# Side-chain swaps in a minibinder against a bacterial endonuclease

Target, a bacterial endonuclease: MKKLLAASLFFILFSTIADIRSVHCPLGCASLDIENNDVVFNHTYALSNNPTTKFADWVAYEVNVLNFGDSLGRDWGNDPLIDDEESLEEPDYKGAFKELKTDRGHQAPLASFAGHRSWTELNYLSNITPQKSTLNQGSWVQLESAIRDAVSFRNSLYVITGTLYSEDEKPLPQADETHKIPSAYYKVVYDIKGNSASFIFDQDLPKGAKYCEQKISNKDLNSKISYTMPNFSDSNEIMTRLGC

Starting binder: MNLPKKIRFVFDVPGPLTDAERAAFRQLGLDEIDAQGLSRDDFTVRVTGTEKIDEDAPGGRLYTVVVVTVKLIER

All structures and binding outcomes described here were predicted by computation, and none was measured in an experiment.

## The N-terminal loop and first helix

Lys5→Thr ranked lower than the starting design, which remained the template, the best design so far and the basis of the next variant. In the binder's N-terminal loop, Lys5 had rested against target Asn36 and formed a salt bridge with target Glu86. Threonine kept only the backbone hydrogen bond to target Asn37, and the pose shifted. A short, neutral side chain probably served this acidic patch poorly.

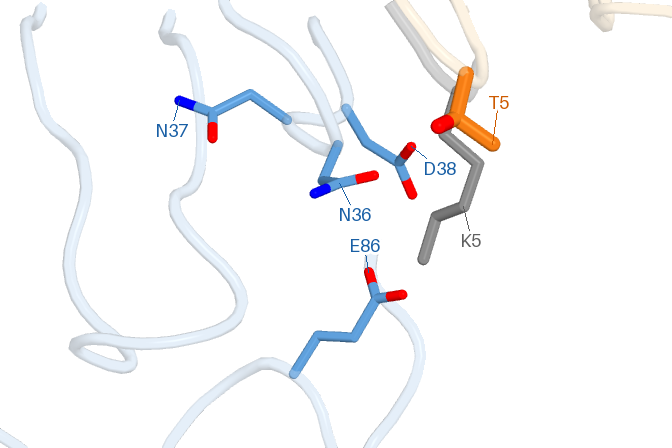
Lys5→Thr beside target Asn36, Asn37, Asp38 and Glu86, with the old side chain gray, the new one orange and target residues blue. Throughout, dashed lines are the polar contacts of just the one model drawn; a bond that most other predictions lack is treated as absent in the text.

Gln36→Ala, in the binder's first helix, was predicted to strengthen binding and entered the template. Glutamine had lain against target Ile20 and Leu32, whereas alanine made no lasting contact. The binder repositioned, giving up some loop contacts while its Pro4, Phe9 and Phe11 met target Val39, Arg21 and Ile20, respectively. Removing a long polar side chain may have allowed these nonpolar groups to settle.

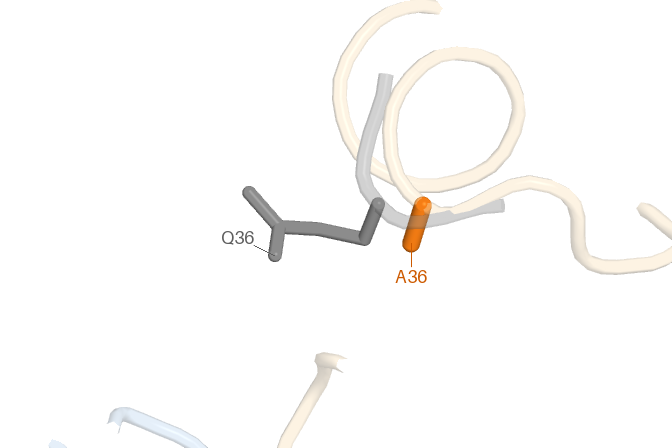
Gln36→Ala, with the old binder laid onto the new pose and no target residue close enough to draw.

## The paired strand and its flanking surfaces

Val10→Trp was predicted to be strongly deleterious. Valine, in the binder's first strand, had shared backbone hydrogen bonding with target Phe41 and fitted against target Asn42, His43 and Leu81. With tryptophan, the binder could not be placed reliably. The indole may have been too large for a site where the two backbones ran close together.

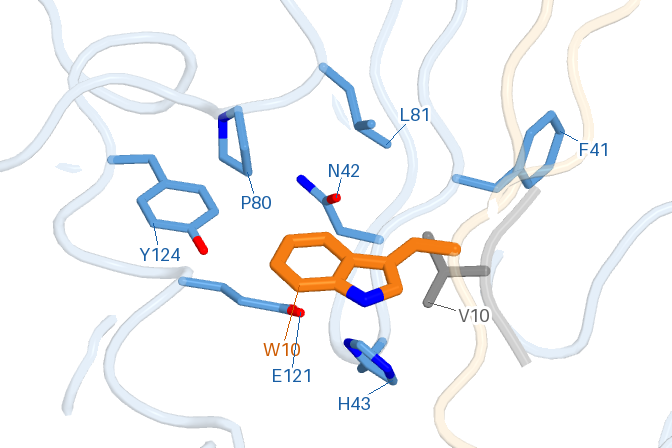
Val10→Trp among target Phe41, Asn42, His43, Pro80, Leu81, Glu121 and Tyr124.

Glu21→Ser + Ala24→Arg ranked below the template. On the binder's first helix, Glu21 had touched target Leu13, and Ala24 had sat against target Phe10 and Phe14. Neither replacement held a steady contact, and the pose moved, separating binder Phe9, Phe11 and Leu28 from target Arg21, Ile20 and Ile17. Arginine plausibly suited the hydrophobic surface poorly, but neither swap was tested alone.

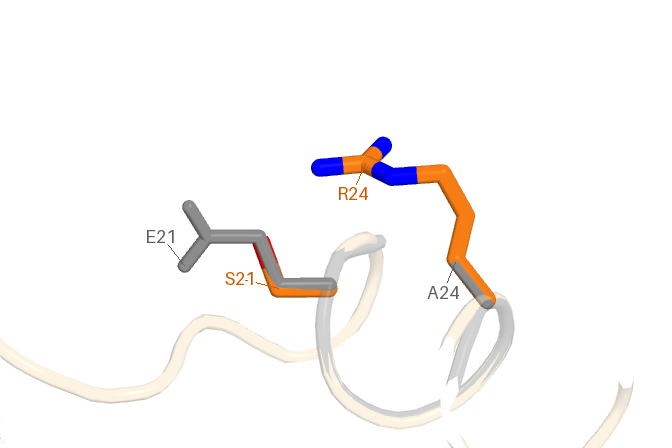
Glu21→Ser + Ala24→Arg, with the old binder laid onto the new pose and no target residue near enough to appear.

Val10→Tyr ranked far lower than the template. No dependable pose emerged, so the fate of valine's contacts with target Phe41, Asn42, His43 and Leu81 could not be read. Taken with the tryptophan result, this suggested little room for an aromatic ring. The loss of valine's β-branching, which favors strand geometry, may also have contributed.

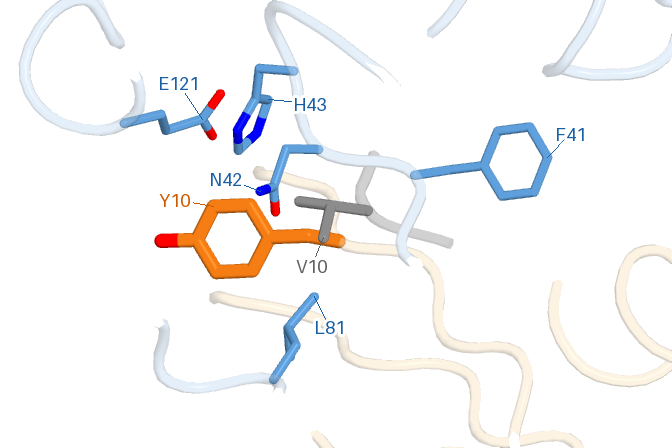
Val10→Tyr among target Phe41, Asn42, His43, Leu81 and Glu121.

Pro4→Arg was predicted to weaken binding. The binder's loop proline had nestled against target Leu32 and Val39, while arginine only grazed target Asn36. In the altered pose, binder Lys6 gained a backbone hydrogen bond to target Asp38, but binder Phe9, Phe11 and Leu28 lost packing. A compact, rigid ring seemed to suit this nonpolar spot better than a flexible, charged chain.

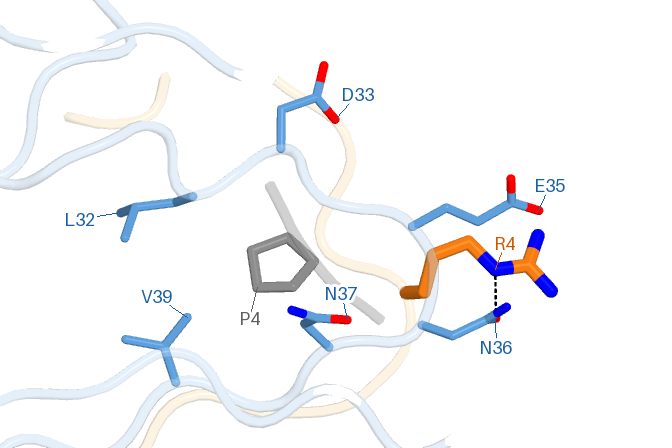
Pro4→Arg near target Leu32, Asp33, Glu35, Asn36, Asn37 and Val39.

Phe11→Leu, in the binder's first strand, ranked lower. The ring had covered target Ile17 and Ile20, but leucine made only a glancing contact with target His43. As the binder moved, its Asn2 and Lys5 regained contacts and its Pro4, Phe9 and Leu28 lost others. Leucine, although hydrophobic, may have lacked the reach and flat face needed to engage the isoleucines.

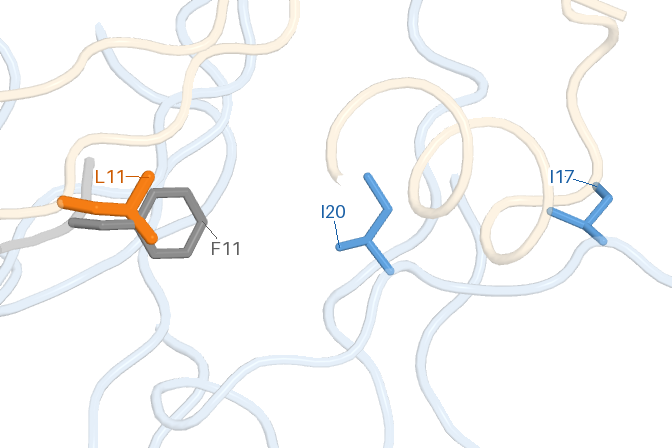
Phe11→Leu beside target Ile17 and Ile20.

Leu28→Ala was predicted to be neutral, and the template kept leucine. Both side chains, on the binder's first helix, touched target Ile17. Since a methyl group preserved that contact, the rest of the leucine apparently contributed little in this pose.

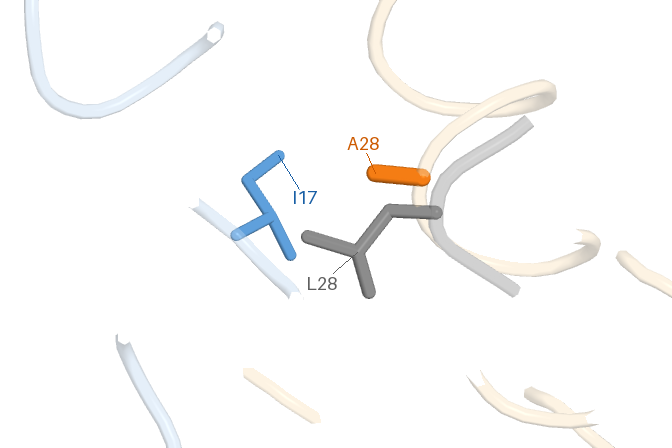
Leu28→Ala beside target Ile17.

## The polar ends of the strand

Lys6→Thr ranked higher and was carried forward. At the start of the binder's first strand, lysine had formed salt bridges with target Asp38 and Asp83. Threonine replaced them with a hydrogen bond to Asp38 and kept the backbone pairing with target Val39. The pose shifted, restoring contacts of binder Asn2, Leu3 and Lys5 with target Glu35 and Asn36, at the cost of packing by binder Pro4, Phe9 and Phe11. Threonine's preference for strands and the reseated loop may have outweighed the lost charge.

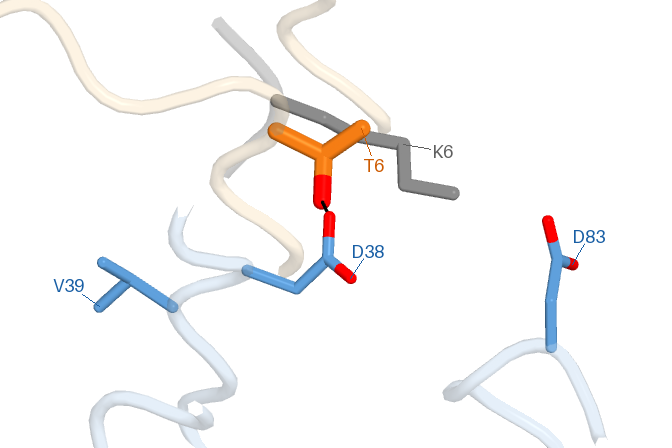
Lys6→Thr beside target Asp38, Val39 and Asp83.

Asp12→Asn was predicted to weaken binding greatly relative to the new template. At the other end of the binder's strand, aspartate had packed against and hydrogen-bonded to target His43 while forming a salt bridge with target Arg117. Asparagine retained only the hydrogen bond, in a changed pose. Because the side chains are similar in size, the missing negative charge was the likeliest cause.

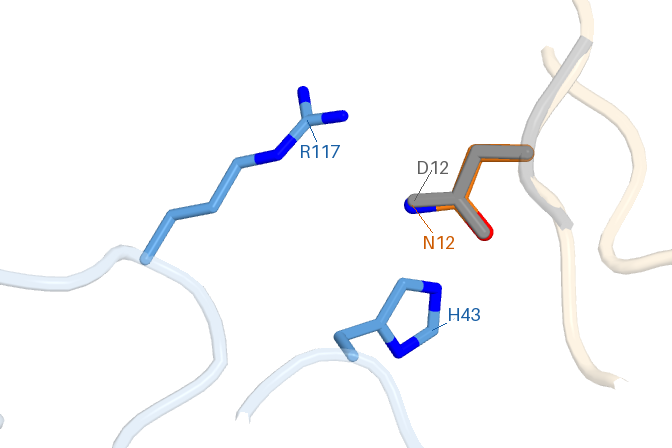
Asp12→Asn near target His43 and Arg117, with the old binder laid onto the new pose.

Lys5→Met ranked far lower. Methionine preserved the binder loop's packing against target Asn36 and its backbone bond to target Asn37, but not the salt bridges to target Asp38 and Glu86. The binder also shifted, losing contacts at its Asn2, Leu3 and Ile7. As with threonine earlier, the result pointed to lysine's positive charge, for which similar length was apparently no substitute.

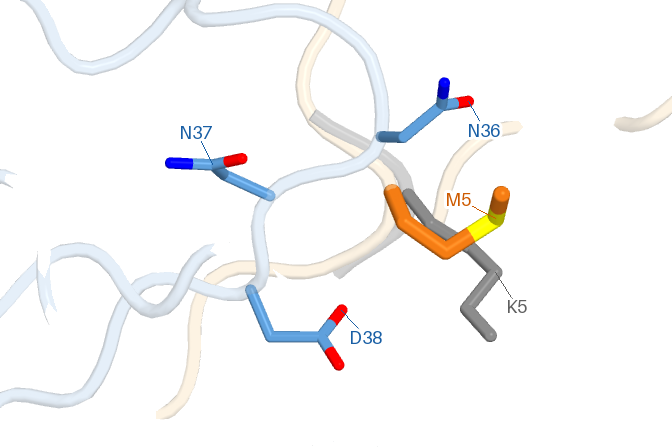
Lys5→Met near target Asn36, Asn37 and Asp38, with the old binder laid onto the new pose.

Asn2→Tyr + Lys5→His, both in the binder's N-terminal loop, was predicted to be deleterious. Tyrosine kept asparagine's contacts with target Asp33 and Glu35 and added target Ile34. Histidine stayed against target Asn36 and Asn37 but offered a hydrogen bond to target Asp38 in place of the salt bridges. Histidine is mostly uncharged at neutral pH, so lost charge was again plausible, although the effects of the swaps could not be separated.

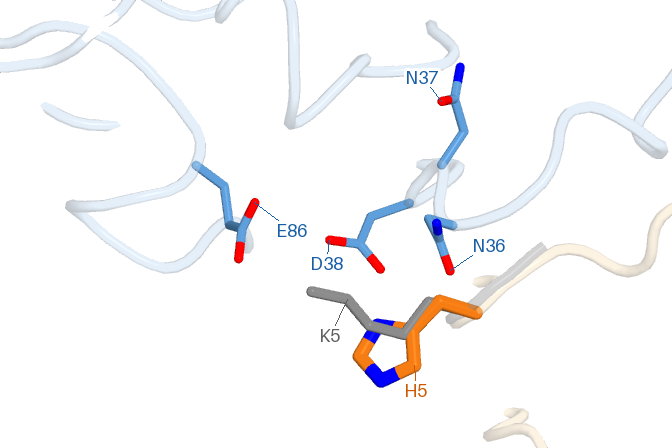
The Lys5→His swap beside target Asn36, Asn37, Asp38 and Glu86.

Asp12→Leu ranked far below the template. The modelled complex was too uncertain for new contacts to be assigned. A leucine side chain could supply neither aspartate's hydrogen bond to target His43 nor its salt bridge to target Arg117, consistent with the preference for an acid that the asparagine variant had suggested.

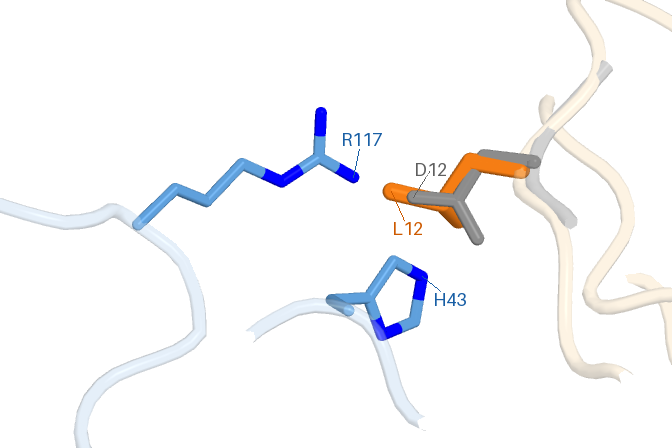
Asp12→Leu near target His43 and Arg117, with the variant laid onto the earlier design's pose.

## The helix face and neighboring loops

Leu28→Phe + Leu38→Phe was predicted to be beneficial, and both swaps joined the template. Binder helix position 28 had no stable contact before or after. At binder loop position 38, leucine had touched target Ala18, whereas phenylalanine lay against target Leu32 and Asp33. Target Ile20 meanwhile exchanged binder Ile7 for binder Glu32 as a partner. The broad ring at 38 may have improved packing, but no variant isolated its contribution.

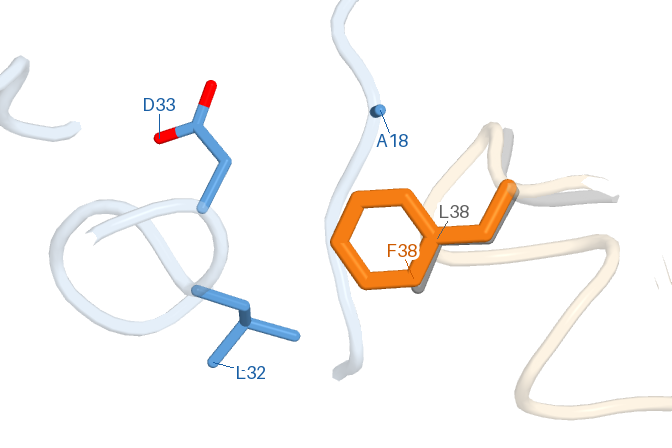
The Leu38→Phe swap with target Ala18, Leu32 and Asp33.

Leu3→Phe was predicted to weaken binding sharply. This binder loop residue had made a backbone hydrogen bond with target Asn36, while phenylalanine merely brushed target Leu32, Ile34, Glu35 and Asn36. In the new pose, binder Pro4 reached target Val39, but binder Ala36 left target Ile20 and binder Phe38 left target Leu32 and Asp33. The added bulk may have unseated the loop and its neighbors.

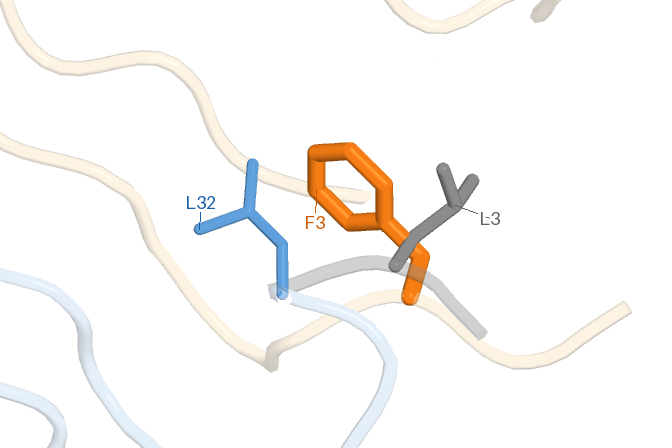
Leu3→Phe beside target Leu32.

Glu32→Ala ranked higher and became part of the template. On the binder's first helix, glutamate had pressed against target Ile20, whereas alanine only skimmed target Leu13 and Ile20. The contacts alone did not explain the gain. One possibility was relief from the cost of holding a carboxylate against a hydrophobic surface.

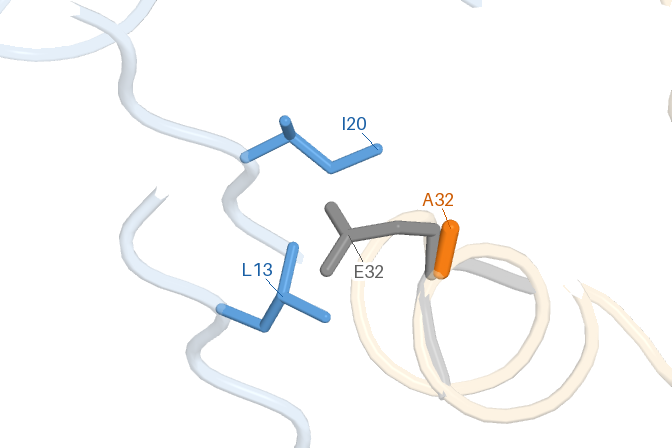
Glu32→Ala near target Leu13 and Ile20, with the old binder laid onto the new pose.

Asn2→His ranked about level with the template and was not retained. Near the binder's N-terminus, histidine kept asparagine's packing against target Glu35 and added a hydrogen bond to it. Such a bond may be worth little on a flexible end where water competes for the same groups.

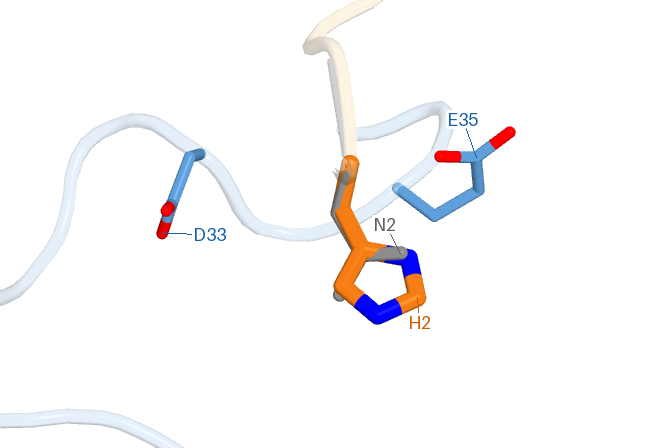
Asn2→His beside target Asp33 and Glu35.

## The interface as a whole

The best design carried Lys6→Thr + Leu28→Phe + Glu32→Ala + Gln36→Ala + Leu38→Phe. It ranked far higher than the starting design, and its interface was predicted with confidence.

Final binder: MNLPKTIRFVFDVPGPLTDAERAAFRQFGLDAIDAAGFSRDDFTVRVTGTEKIDEDAPGGRLYTVVVVTVKLIER

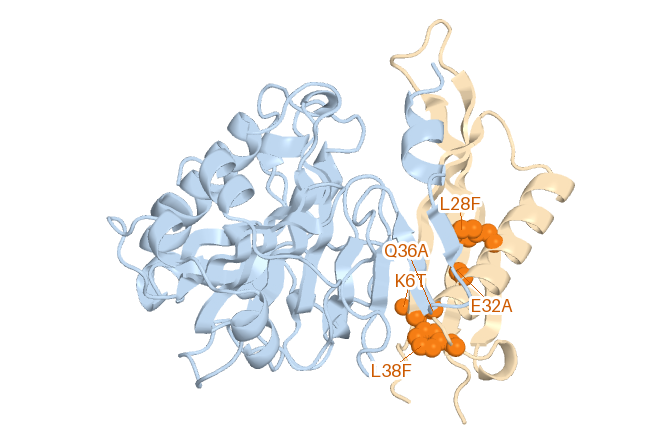
The final complex, with the target pale blue, the binder pale orange and side chains that differ from the start as orange spheres.

The predictions favored a binder whose first strand paired with target Val39 and Phe41 through the backbones of binder Thr6, Arg8 and Val10. Threonine was preferred to lysine at position 6, and compact valine to aromatic rings at 10. Nonpolar packing accompanied the pairing: in the final model, binder Ile7 lay against target Val39 and Phe41, binder Phe9 and Phe11 met the target's own Phe11, and binder Arg8 and Val67 covered target Leu81.

At the ends of the strand, the predictions favored a positive side chain at binder position 5, facing target Asp38 and Glu86, and aspartate at 12, beside target His43. The salt bridge to target Arg117 came from binder Asp12 in earlier templates but from binder Asp54 in the final model. On the binder's helix, alanine was preferred to the longer polar residues at 32 and 36. Binder Phe28 and Phe38 were favored as a pair, the former finally resting against target Phe11 and Leu13 and the latter against target Asp33.

The predictions argued against removing the charge at binder position 5 or 12, placing aromatic bulk at 3 or 10, trading Pro4 for arginine or Phe11 for leucine, and combining serine at 21 with arginine at 24.